# Varying a nanobody against a bacterial response regulatory domain

The starting design is a 113-residue nanobody (VHH) modelled against a response regulatory domain-containing protein from Hyphomicrobiales. Every structure and binding outcome described here comes from prediction, not experiment.

Target sequence: MNSDQPQQPMKILLVDDDPAEHLLLRRTLDKVDGPPLELDYVADIASAVESVKAGGIDIVFLDNRLVPNNDFRETAPQLREAGFIGPIGIISSDISGSYFQEFPEFGVDFRIGKSEIDRTTISFIIAEYTRNQLSDNCAEDFS

Starting nanobody: DVQLQASGGGSVQAGGSLRLSCVASQNLSDSNPMGWYRQVPGSQRERVALILRSLEIYAGSVEGRFTISRDNAKNSIYLQMNNLKPEDSAVYYCRAEADRDYWGQGTQVTVSS

Residues are numbered sequentially along each chain, not by an antibody scheme. The nanobody sits mainly on its CDR2. Its Leu50, Leu52, Leu55 and Ile57, with Pro33 of CDR1, gather around the target's helical Phe124. Binder residues Ser54, Glu56 and Tyr58 hydrogen-bond to the target backbone between Asp109 and Gly113, while binder Arg47 and Arg53 form salt bridges with target Glu128 and Asp118, respectively.

## 1. Leu52Ser + Leu55Trp

Leu52Ser + Leu55Trp scores far below the starting design. In CDR2, Leu52 lies against target Thr121 and Phe124, and Leu55 nestles among Phe110, Ile112, Phe124 and Ile125. The variant cannot be placed reliably on the target. Serine gives up nonpolar surface and tryptophan may be too bulky, but their effects cannot be separated.

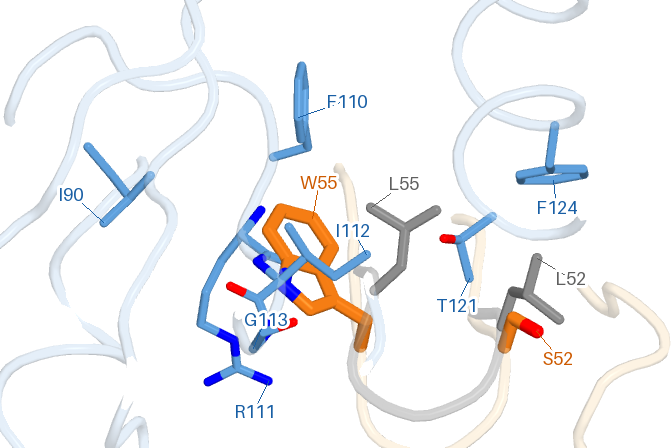
Leu52Ser + Leu55Trp laid onto the earlier pose near target Phe110, Ile112, Thr121 and Phe124, with old side chains gray, new ones orange and target residues blue. Throughout, dashed lines are the polar contacts of just the one model drawn; some don't hold up in repeat predictions, and the text doesn't count them.

## 2. Arg53Ser

Arg53Ser is predicted to weaken binding greatly. The CDR2 arginine rests against target Glu116 and pairs with Asp118, whereas the serine variant has no dependable docking position. Short and uncharged, serine probably cannot serve this acidic loop.

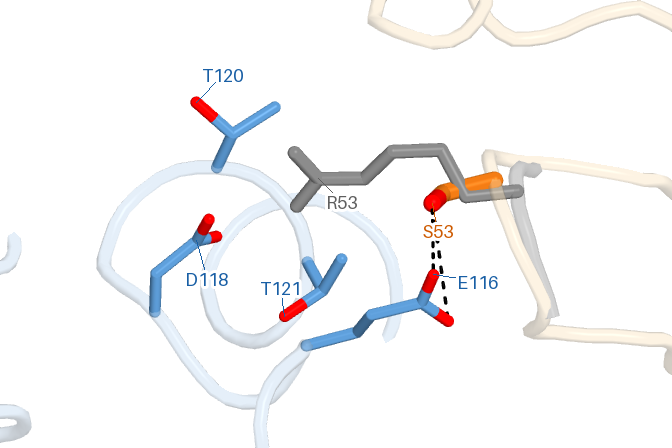
Arg53Ser with target Glu116 and Asp118.

## 3. Glu56Met

Glu56Met is favored by the calculation and becomes the best design so far. Methionine gives up the glutamate's salt bridge with target Arg111, but keeps the backbone hydrogen bond and packing with that residue and also reaches Phe103. Nonpolar contact with the aromatic ring appears to be worth more than the charge pair.

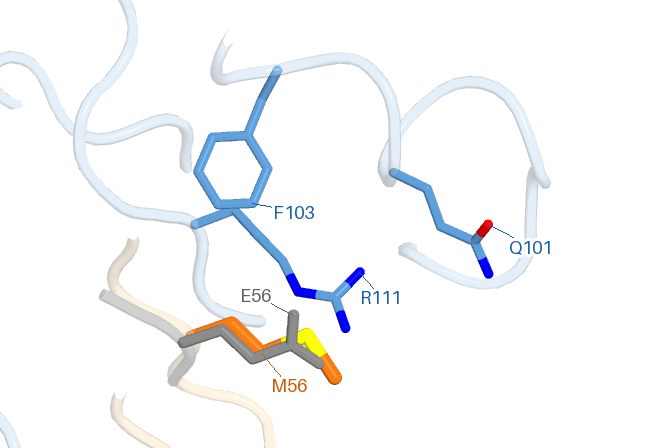
Glu56Met with target Phe103 and Arg111.

## 4. Ser54Tyr + Met56Ala

With Ser54Tyr + Met56Ala, the design falls far below the best design so far. Ser54 hydrogen-bonds to target Arg111, Gly113 and Glu116, and Met56 touches Phe103 and Arg111. No convincing complex emerges for the variant. Tyrosine may crowd the serine's site, alanine may be too short to reach Phe103, or both.

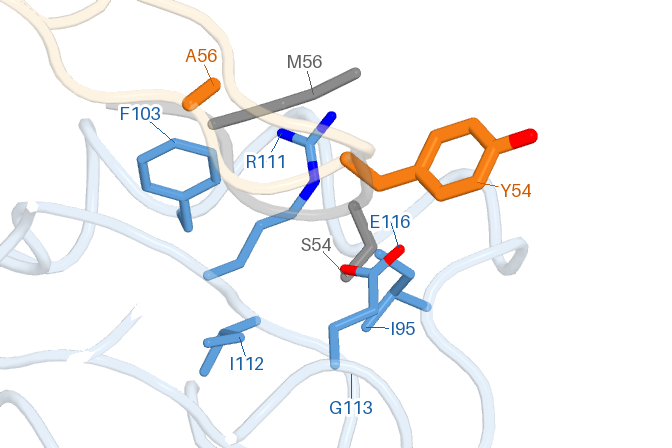
Ser54Tyr + Met56Ala with target Phe103, Arg111, Gly113 and Glu116.

## 5. Leu55Gln + Arg95Met

The calculation strongly disfavors Leu55Gln + Arg95Met. Glutamine brings a polar amide to the hydrophobic site formed by target Phe110, Ile112, Phe124 and Ile125. In CDR3, methionine removes Arg95's salt bridge with target Glu128, along with its closeness to the like-charged Arg131. The binding mode becomes uncertain, and either substitution could be responsible.

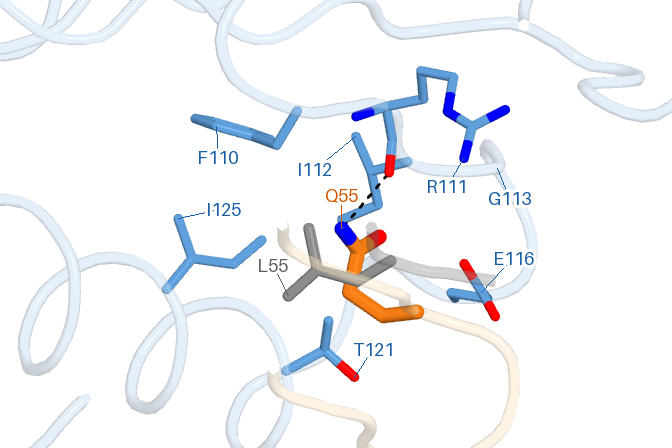
Leu55Gln with target Phe110, Ile112 and Ile125.

## 6. Ser54Arg

Ser54Arg scores far below the best design so far. Although arginine might seem a good partner for target Glu116, the model finds no reliable fit. The serine's small hydroxyl bonds to both Glu116 and the Gly113 backbone, a close arrangement that a long side chain probably cannot reproduce.

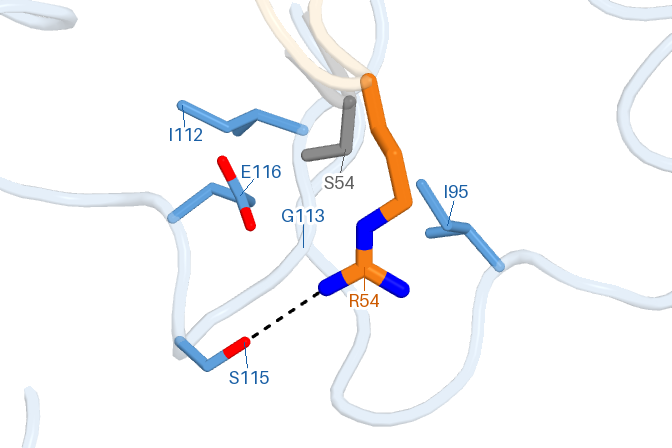
Ser54Arg with target Ile112, Gly113 and Glu116.

## 7. Ser54Leu

A large drop in predicted binding follows Ser54Leu. Leucine has no hydroxyl to offer target Gly113 or Glu116, and the variant's placement is unresolved. Taken with the arginine result, this suggests that the site needs a small hydrogen-bonding side chain.

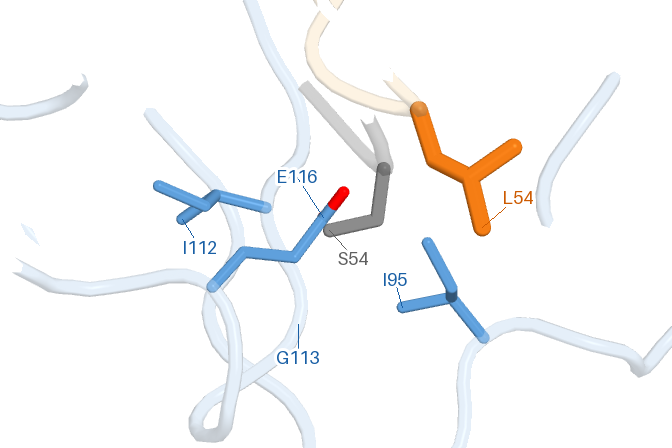
Ser54Leu with target Ile95, Gly113 and Glu116.

## 8. Pro33Trp

Pro33Trp is heavily disfavored by the calculation. The compact CDR1 proline lies against target Phe124, and with tryptophan there the prediction does not settle on a complex. The large indole may not fit beside the target's ring.

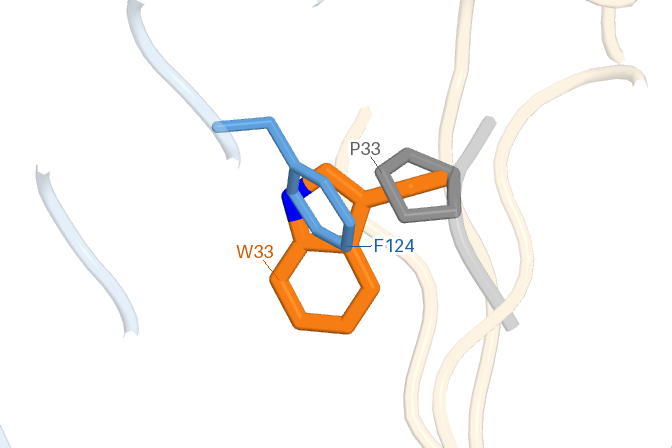
Pro33Trp with target Phe124.

## 9. Pro33Leu

Pro33Leu is predicted to weaken binding sharply. Leucine is nonpolar and smaller than tryptophan, yet no trustworthy arrangement replaces the proline's contact with target Phe124. Hydrophobicity alone seems insufficient, and proline's shape or its restraint of the backbone may matter.

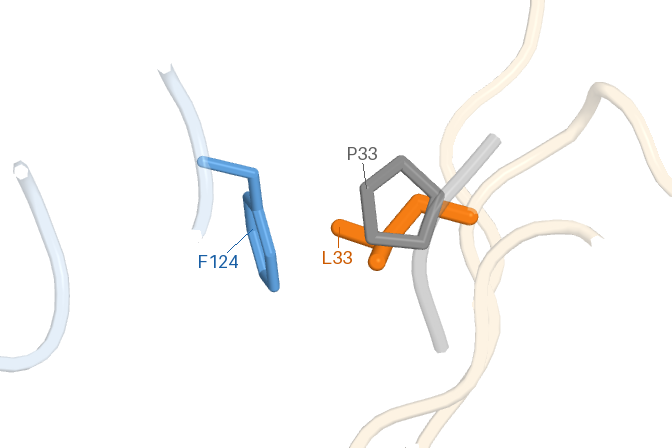
Pro33Leu with target Phe124.

## 10. Leu52Phe

Leu52Phe is predicted to strengthen binding and joins Met56 in the best design so far. Phenylalanine keeps the leucine's contacts with target Thr121 and Phe124 and extends to Thr120, so the broader ring plausibly covers more of this helix. Elsewhere, binder Arg95 no longer sits close to the like-charged target Arg131, which may also help.

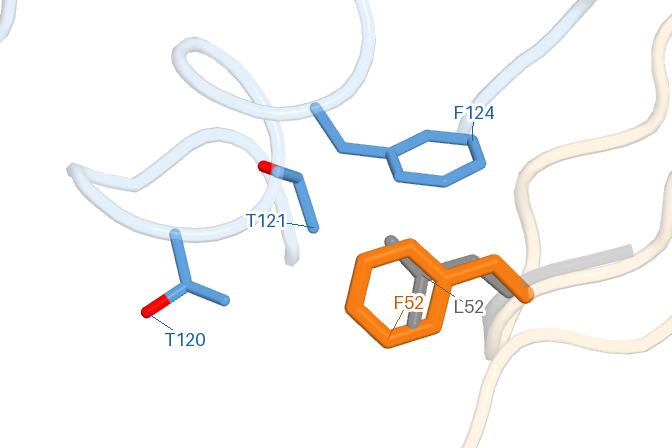
Leu52Phe with target Thr120, Thr121 and Phe124.

## 11. Arg95Val

Arg95Val scores far below the best design so far. In that design the CDR3 arginine only grazes target Glu128, and valine makes no consistent contact with the target. So small a change in contacts does not explain the size of the loss.

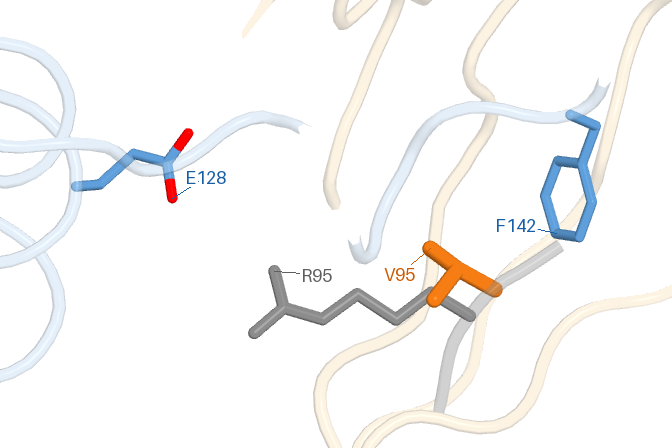
Arg95Val with target Glu128 and Phe142.

## 12. Phe52Ile

The calculation strongly disfavors Phe52Ile. The ring spanning target Thr120, Thr121 and Phe124 is gone, and the variant lacks a credible docked structure. Because leucine, of the same size, supports a complex, the likely difficulty is isoleucine's branching next to the backbone.

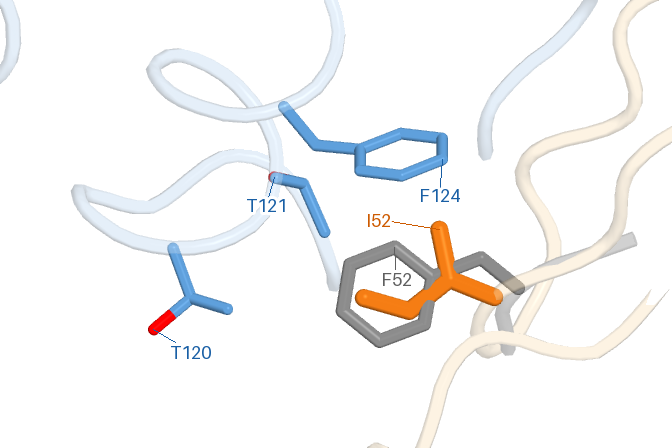
Phe52Ile with target Thr120, Thr121 and Phe124.

## 13. Arg53Tyr + Ser54Asn

Arg53Tyr + Ser54Asn is expected to weaken binding severely. Tyrosine cannot keep the salt bridge to target Asp118, and asparagine, though polar, may be too large to copy serine's bonds to Gly113 and Glu116. The modelled complex is unreliable, and the loss cannot be assigned to either substitution alone.

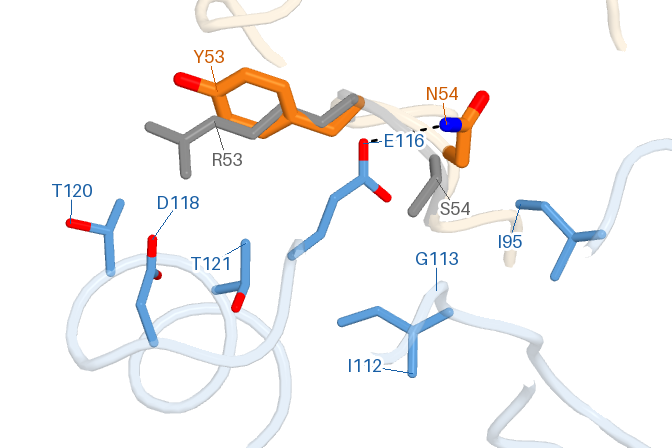
Arg53Tyr + Ser54Asn with target Gly113, Glu116 and Asp118.

## 14. Pro33Ala + Phe52Ile

Pro33Ala + Phe52Ile ranks well beneath the best design so far, by a wide margin. Both original side chains touch target Phe124, and without them the nanobody's position is undefined. Since Phe52Ile alone has a similar effect, this variant reveals little about alanine at position 33.

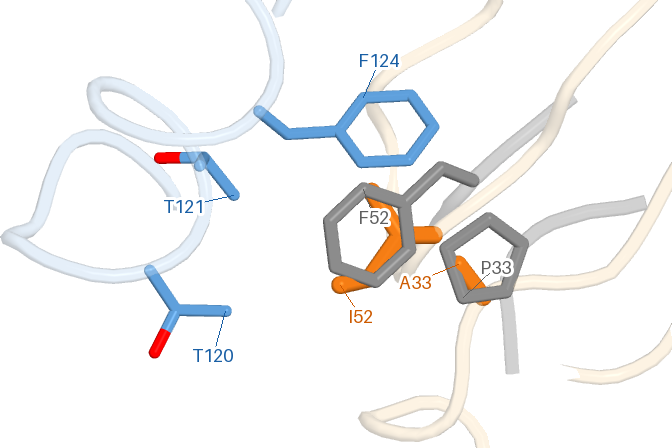
Pro33Ala + Phe52Ile with target Thr120, Thr121 and Phe124.

## 15. Met56Leu + Ile57Met

Met56Leu + Ile57Met scores above the best design so far, and both substitutions are carried forward. Leu56 preserves the contacts with target Phe103 and Arg111, including the backbone hydrogen bond. Ile57 touches target Phe110 and Tyr129 in the preceding model, while the longer, flexible Met57 also reaches Phe124, Ile125 and Glu128. Fuller packing between strand and helix could explain the gain, though neither substitution is tested alone.

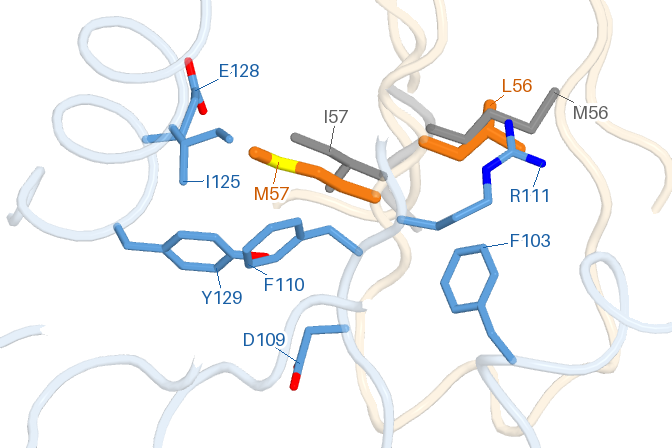
Met56Leu + Ile57Met with target Phe103, Phe110, Arg111, Ile125 and Tyr129.

## 16. Leu56Lys

Leu56Lys is predicted to weaken binding substantially. Lysine retains the packing against target Phe103 and Arg111 and the backbone hydrogen bond, but brings a positive charge close to Arg111. Repulsion is the likely cost, as negative and neutral side chains are both accommodated here. Elsewhere, binder Arg53 gains a hydrogen bond to target Thr121, and binder Arg45 loses touch with target Phe142.

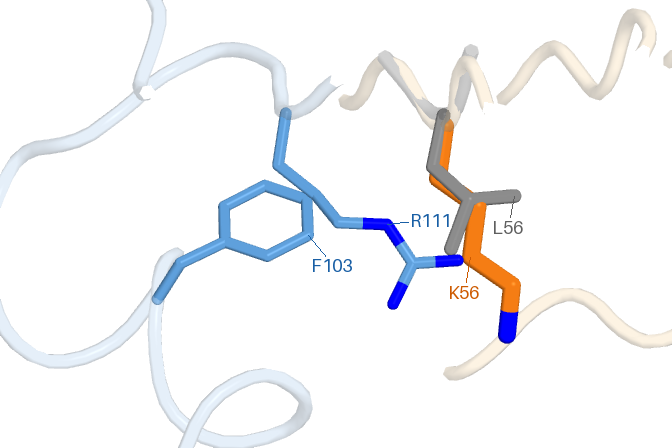
Leu56Lys with target Phe103 and Arg111.

## The final design

The best design overall is variant 15, which differs from the start by Leu52Phe + Glu56Leu + Ile57Met. It scores far above the starting design, and its interface is predicted with confidence.

Final nanobody: DVQLQASGGGSVQAGGSLRLSCVASQNLSDSNPMGWYRQVPGSQRERVALIFRSLLMYAGSVEGRFTISRDNAKNSIYLQMNNLKPEDSAVYYCRAEADRDYWGQGTQVTVSS

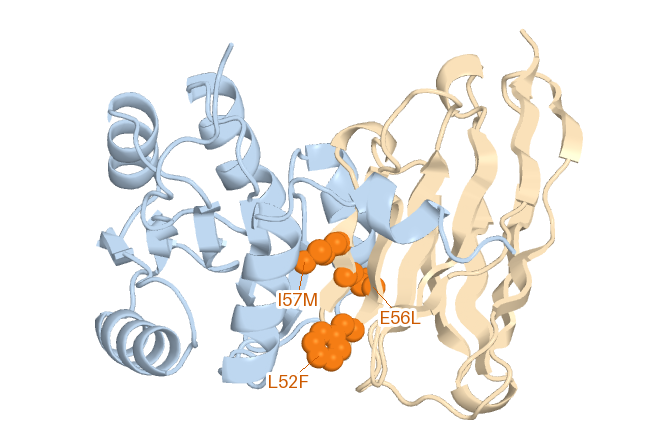
The whole final complex, with the target pale blue, the binder pale orange and side chains that differ from the start as orange spheres.

## What this target wants from a binder

The predictions favor a CDR2 that hydrogen-bonds along the target backbone from Asp109 to Gly113 while covering the hydrophobic surface around Phe110, Phe124 and Ile125. On the binder, they favor phenylalanine at 52 against the helix, and a nonpolar methionine or leucine at 56 beside target Phe103. Met57 is favored in combination with Leu56. Leu55 occupies the middle of the hydrophobic surface, although its replacements are tested only alongside other substitutions.

The calculations also favor keeping the binder's small, polar Ser54 for target Gly113 and Glu116, its positive Arg53 for Asp118, and its compact Pro33 for Phe124. Arg95 is worth retaining too, even though the final model places it near target Arg131 as well as in a salt bridge with Glu128. Framework residues Tyr37 and Arg47 also engage Glu128, but are untested.

The changes to avoid, according to these predictions, are larger side chains at 33 or 54, isoleucine at 52, loss of the arginine at 53 or 95, and a positive charge at 56 next to the target's Arg111.